# A nanobody against an archaeal Mrr domain protein

The site studied here mixes oily side chains with charged ones, across helices, strands and loops. Covering the oily groups releases ordered water, but covering a charge is costly unless a polar partner replaces the water it loses. A binder has to solve both problems with one surface.

The target is a restriction endonuclease type IV Mrr domain-containing protein from a Thermoprotei archaeon, possibly just one domain of it. The binder is a 118-residue nanobody. All structures and outcomes here are model predictions, and none comes from an experiment.

Target sequence: MHETLSYIARELAKRGYKITEEASIRGIAGFSYKFDLIVEDPSTKKKVSLMYVEEVDARHVIPILAIRYGMDMKHVIICTSSDEHAARLLREAGITVLSFESISDSSKLLEFIEKIFKENKG

Starting nanobody: QVQLVESGGGLVQPGGSLRLSCVASGFWQWKLPPNWFRQAPGKEREFVAGVLIDGPHYYYADSVKGRFTVSRDDAKNTVYLQMNSLKPEDTGVYYCKRLFRDWKQILWGQGTQVTVSS

Structure prediction before any mutation:
Amino acid sequence: MHETLSYIARELAKRGYKITEEASIRGIAGFSYKFDLIVEDPSTKKKVSLMYVEEVDARHVIPILAIRYGMDMKHVIICTSSDEHAARLLREAGITVLSFESISDSSKLLEFIEKIFKENKG
Amino acid sequence: QVQLVESGGGLVQPGGSLRLSCVASGFWQWKLPPNWFRQAPGKEREFVAGVLIDGPHYYYADSVKGRFTVSRDDAKNTVYLQMNSLKPEDTGVYYCKRLFRDWKQILWGQGTQVTVSS
Repeated sequence: MHETLSYIARELAKRGYKITEEASIRGIAGFSYKFDLIVEDPSTKKKVSLMYVEEVDARHVIPILAIRYGMDMKHVIICTSSDEHAARLLREAGITVLSFESISDSSKLLEFIEKIFKENKG
Repeated sequence: QVQLVESGGGLVQPGGSLRLSCVASGFWQWKLPPNWFRQAPGKEREFVAGVLIDGPHYYYADSVKGRFTVSRDDAKNTVYLQMNSLKPEDTGVYYCKRLFRDWKQILWGQGTQVTVSS
């Protein structure tokens, strides 16, 4: 698991979130994908998945859309780079794609993840 | 305001055929059409058939491959499910599901009942 995600997992656990590492999620039509983290807010039972993908491109679109169709939860992809068209397609399905260059440090990513849970409390 | 309306269900004998329709009002996402799911009595909803992105490839649950066919008419914002060689285990309520940019929005149609029995 990427070092940044390991840091995020430890900090969220300290803040009371339930952490599951290296979770396989089944999608529709026999697709399956391994996520680095599943983060659960114990007060709401809402979940967010996180995964690191070095280069997001067309190869990721179909499998991840299959996961999104099969599981109604927030999915976040952290990447070093992304193809603009692939990232746009994933975002159209409600999936977040963030590059490391758009995240100034791990504390900003941590803040982003917690904001998702605050929006889910409504 | 987006809605999904399923139709075409009914009572049919084993080996019969039905064609379901899913009409999407306000259908704007050209690459994310609705997909078909079903729920048998006492079971959870399961994927049946659909397309994940605008392209020629259609996906099917193993239990329906070779018997069911998905098609669509984009001018009518409609997705079809042609069901042939129906079996009692195909009995259930058939739904369409659509994704949104706002991941918190989940849109299912109200469903159409399919009953396969003698």

Numbering is sequential along each chain and follows no antibody scheme. Each design makes its changes in the incumbent, the best nanobody so far, and is compared with it. The first incumbent is the starting sequence.

## Design 1: Q29Y and L99N

Q29Y with L99N is likely a major setback. In the incumbent, Q29 in CDR1 only grazes target E92, while L99 in CDR3 rests against target R68 and Y69. The variant has no reliable placement. Putting a polar amide where leucine covers an aromatic ring is a plausible cause, but the new tyrosine could also contribute.

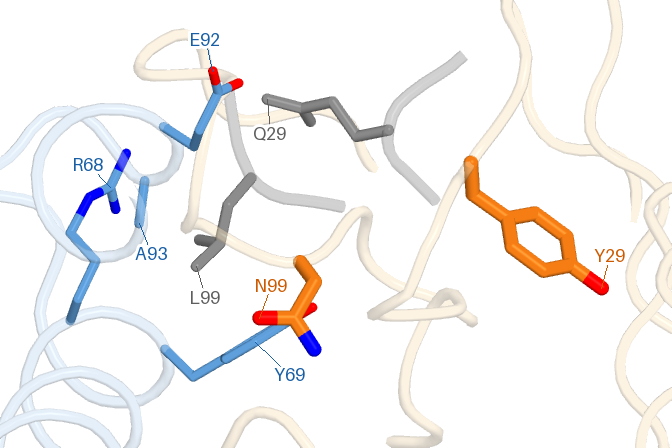
Q29Y and L99N overlaid on the earlier pose near target R68, Y69, E92 and A93, with old side chains gray, new ones orange and target residues blue. Dashes in these pictures mark polar contacts in a single prediction; the text follows the consensus of the predictions, so the two can differ.

## Design 2: W103L

W103L, compared with the incumbent, is predicted to reduce affinity sharply. W103 in CDR3 lies against target M73, K74, G94 and N120, and its backbone hydrogen-bonds to target R68. With leucine, the model finds no convincing complex. Leucine keeps the backbone and the hydrophobic character, so the missing ingredient is probably the broad, flat indole.

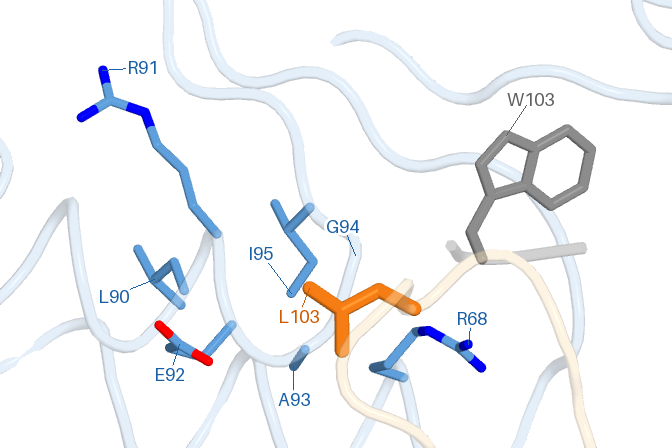
W103L overlaid on the earlier pose, with target R68 and the stretch from L90 to I95.

## Design 3: K97V

In the model, the K97V variant associates with the target far less readily than the incumbent. K97 in CDR3 forms a salt bridge with target D72 and a hydrogen bond to the backbone of target Y69. Valine is short and uncharged, and its side chain can supply neither. That loss may explain why the variant's position is uncertain.

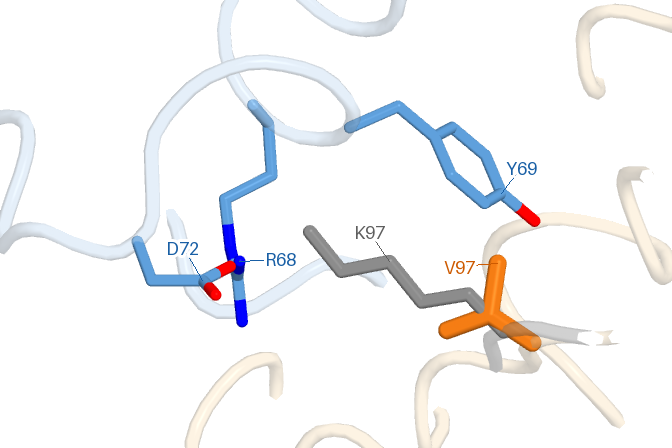
K97V overlaid on the earlier pose beside target R68, Y69 and D72.

## Design 4: N35Y

N35Y is likely a large step backward. The small N35 side chain, in CDR1, already touches target Y69. Adding a ring leaves no trustworthy pose, perhaps because there is too little room for a second tyrosine here.

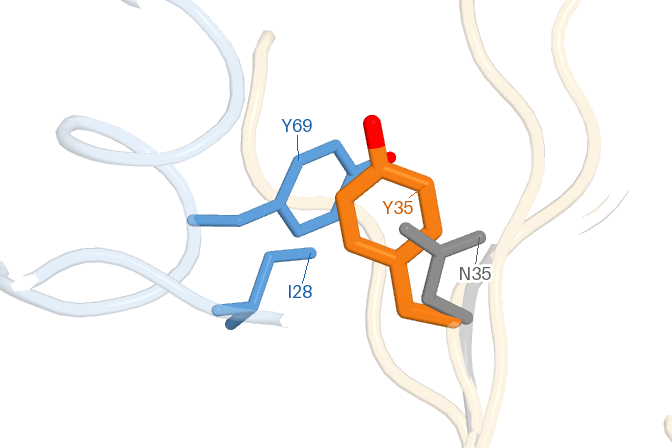
N35Y overlaid on the earlier pose near target I28 and Y69.

## Design 5: R101H

R101H is predicted to weaken binding greatly relative to the incumbent. R101 in CDR3 lies along target E92, forms a salt bridge with it and hydrogen-bonds to it backbone to backbone. The histidine variant does not dock convincingly. Histidine is shorter and mostly neutral at physiological pH, so it is probably a poor partner for the glutamate.

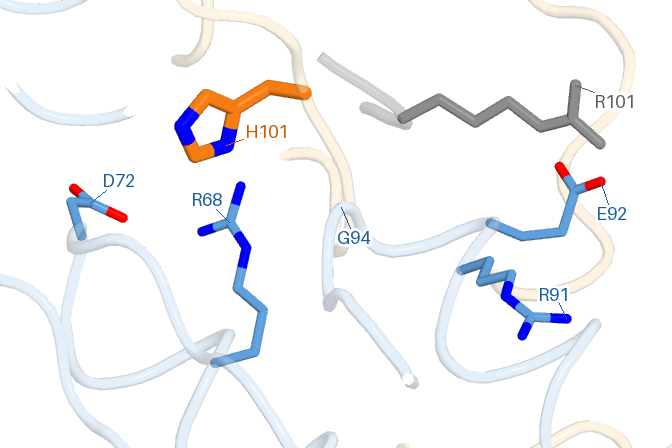
R101H overlaid on the earlier pose among target R68, D72, R91, E92 and G94.

## Design 6: P33V and I53V

The variant carrying P33V and I53V is expected to engage the target much less readily than the incumbent. P33 in CDR1 hydrogen-bonds through its backbone to target Y69, and I53 in CDR2 touches target I62 and L89. No dependable arrangement emerges. One change removes proline's backbone constraint and the other trims a nonpolar contact, and their effects cannot be separated.

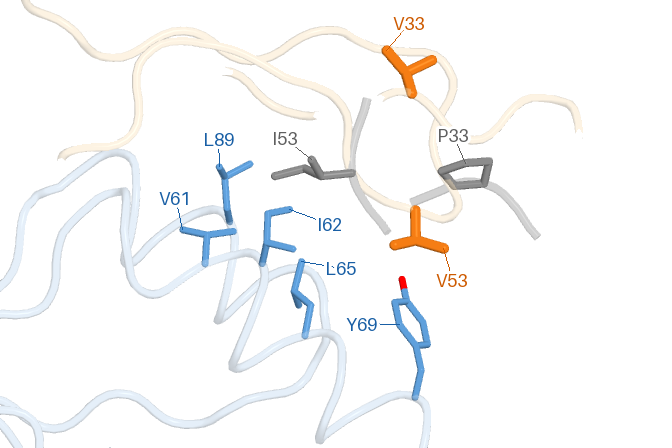
P33V and I53V with target V61, I62, L65, Y69 and L89.

## Design 7: I53L and F100V

I53L with F100V is likely an improvement. Leucine keeps the contacts with target I62 and L89 and adds V61 and L65, so its different branching may suit this oily helix face. In CDR3, V100 retains the backbone hydrogen bond that F100 makes to target G94.

Elsewhere, binder F37 gains target Y69 and binder L52 gains target F31, although binder K97 now sits near the like charge of target R68. Neither change can take the credit alone. Both are carried forward in the new incumbent.

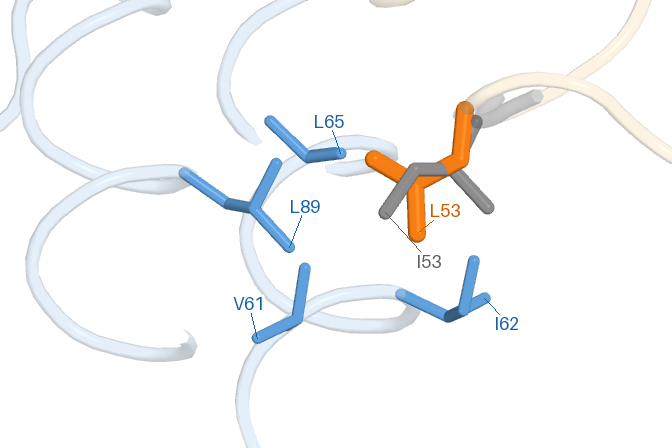
I53L beside target V61, I62, L65 and L89.

## Design 8: R101I

Against the new incumbent, R101I is predicted to lower affinity substantially. Isoleucine offers carbon surface but cannot replace arginine's salt bridge to target E92, and the pose becomes unreliable. Together with R101H, this suggests that the position needs a long, positively charged side chain.

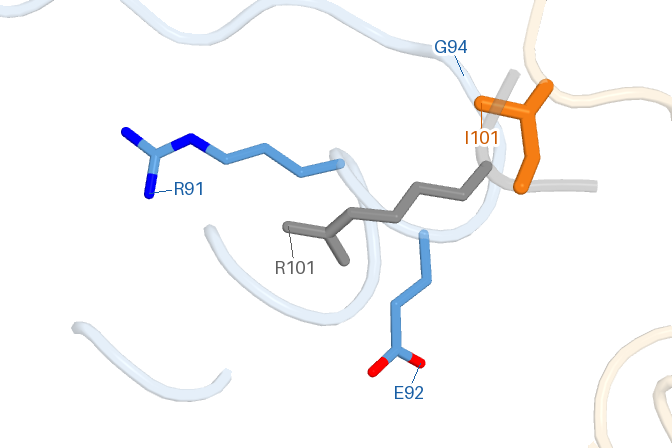
R101I near target R91, E92 and G94.

## Design 9: Y59F and W103Q

The model has the Y59F and W103Q variant associating far less readily than the incumbent. Y59 in CDR2 meets target A29 and F31, while W103 now contacts target K74, G94, I116 and N120. The variant cannot be placed with confidence. Given W103L, losing the indole is the stronger suspect, but the effect of removing the tyrosine hydroxyl remains unknown.

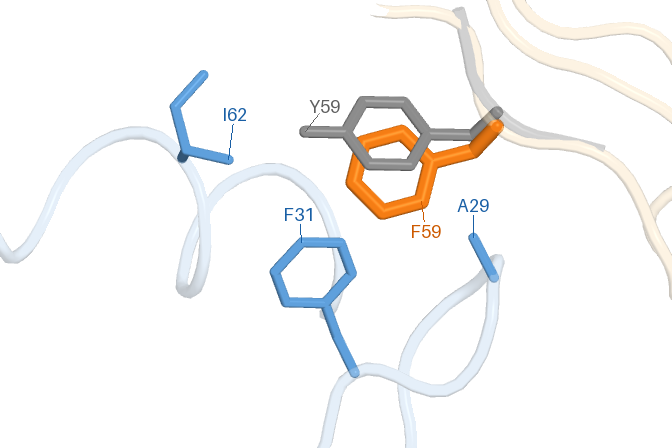
Y59F overlaid on the earlier pose near target A29, F31 and I62.

## Design 10: P33H

P33H is likely a severe setback. The incumbent's P33 reaches target Y69 through a backbone hydrogen bond, which histidine could in principle also make. Yet no credible complex appears, a result that the contacts do not explain.

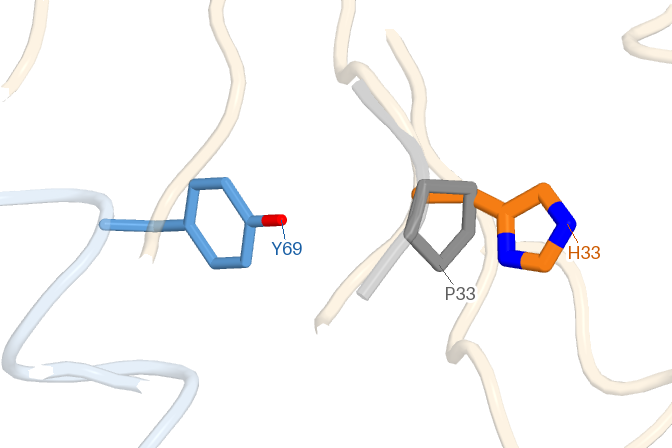
P33H overlaid on the earlier pose beside target Y69.

## Design 11: R101L and W103L

R101L with W103L, compared with the incumbent, is predicted to reduce affinity steeply. The pair removes both the charge facing target E92 and the ring beside target K74 and G94, and the model cannot settle on a pose. This agrees with the single changes at each position without showing which loss matters more.

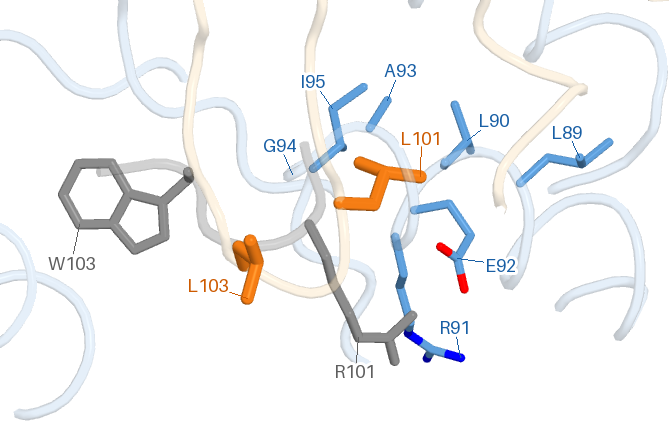
R101L and W103L overlaid on the earlier pose along target L89 to I95.

## Design 12: V100Y

The V100Y variant is expected to bind far less readily than the incumbent. V100 hydrogen-bonds backbone to backbone with target G94, whereas the tyrosine variant lacks a well-defined placement. Size alone is an unlikely reason, since the starting nanobody accommodates phenylalanine here. The hydroxyl, or the setting created by I53L, may matter, but the contacts leave this open.

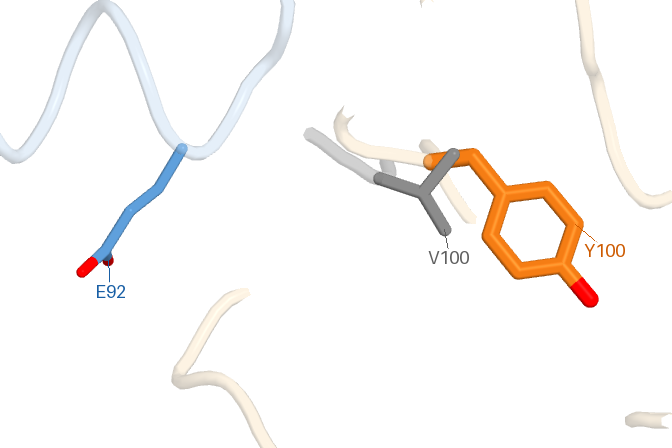
V100Y near target E92.

## Design 13: P33W

P33W is likely a wash. Tryptophan keeps the backbone hydrogen bond to target Y69, and binder W30 picks up a contact with target E92. Proline is therefore not essential, although it is unclear why tryptophan is tolerated when histidine is not. The incumbent stays, with P33.

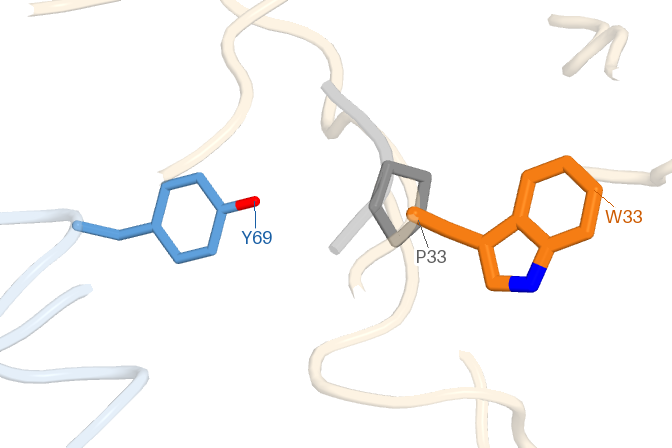
P33W beside target Y69.

## Design 14: P33F and R101Y

P33F with R101Y is predicted to cut affinity heavily relative to the incumbent. The changes affect the residue bonded to target Y69 and the one paired with target E92, and no reliable pose results. Losing arginine could account for this, as in designs 5 and 8, so we learn little about phenylalanine at binder position 33.

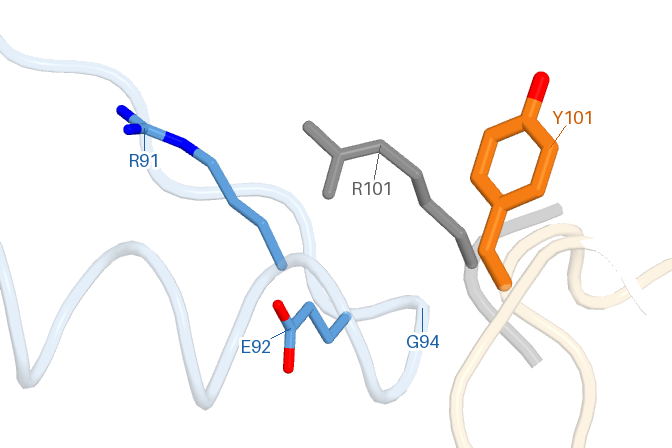
R101Y near target R91, E92 and G94.

## Design 15: L53A

In the model, the L53A variant associates more readily than the incumbent. Leucine lies against target V61, I62, L65 and L89, while alanine merely brushes the first three. Binder L32 and L52 also lose target L65, and L52 loses target A66.

In exchange, binder D54 hydrogen-bonds to target H85 and contacts target L89, and binder N35 gains a hydrogen bond to target Y69. The smaller side chain may let the loops settle where these polar groups find partners. L53A is carried forward in the new incumbent.

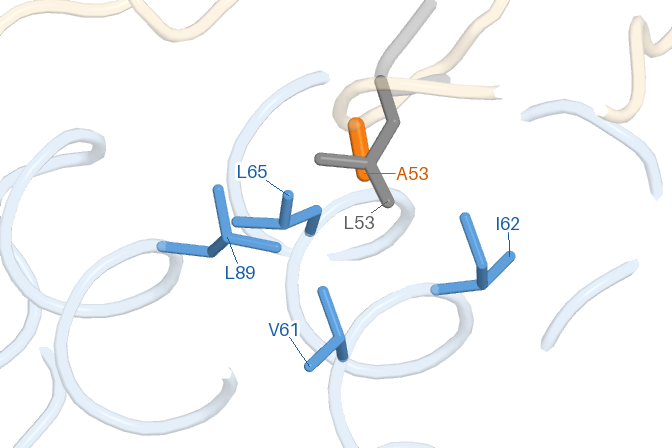
L53A beside target V61, I62, L65 and L89.

## Design 16: I106F

I106F is likely a large setback. I106 in CDR3 touches target D72, and phenylalanine extends that contact to target R68, Y69 and M71. Binder L52 also gains target A66 and Y69. However, the backbone hydrogen bond between binder V100 and target G94 disappears. The ring may displace CDR3, at a cost that the added contacts do not repay.

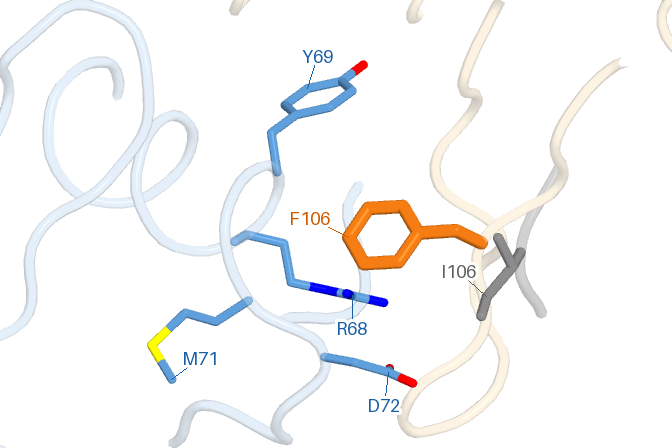
I106F among target R68, Y69, M71 and D72.

## The resulting nanobody

The best design overall is design 15, which differs from the start by I53A and F100V. It is predicted to bind far better than the starting nanobody, and its interface is modelled with confidence.

Final sequence: QVQLVESGGGLVQPGGSLRLSCVASGFWQWKLPPNWFRQAPGKEREFVAGVLADGPHYYYADSVKGRFTVSRDDAKNTVYLQMNSLKPEDTGVYYCKRLVRDWKQILWGQGTQVTVSS

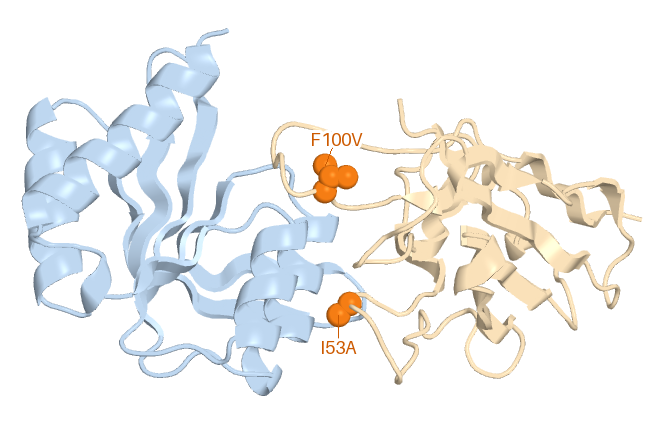
The final complex, with the target pale blue, the binder pale orange and side chains that differ from the start as orange spheres.

## What this target wants from a binder

The predictions favor keeping the core of CDR3: a long, positive R101 to pair with target E92, and a broad W103 against target M73, K74, G94 and N120. They also favor lysine at binder position 97, which in the final complex contacts target Y69 and hydrogen-bonds to its backbone. Binder position 100 should preserve its backbone bond to target G94, as valine does.

Around target Y69, the model supports a small, polar N35, with binder F37 and L99 providing nonpolar cover. Binder F47, L52 and Y59 cover the patch formed by target I28, A29, F31 and I62, though none of these three is tested alone. At binder position 53 alanine is preferred to leucine, apparently because it lets D54 reach target H85.

The predictions disfavor replacing K97, R101 or W103 with the residues tried, as well as tyrosine at binder position 35 or 100, histidine at 33 and phenylalanine at 106. Extra contact surface is an unreliable guide at this site, where the model appears to favor side chains that leave the hydrogen bonds and the R101 salt bridge in place.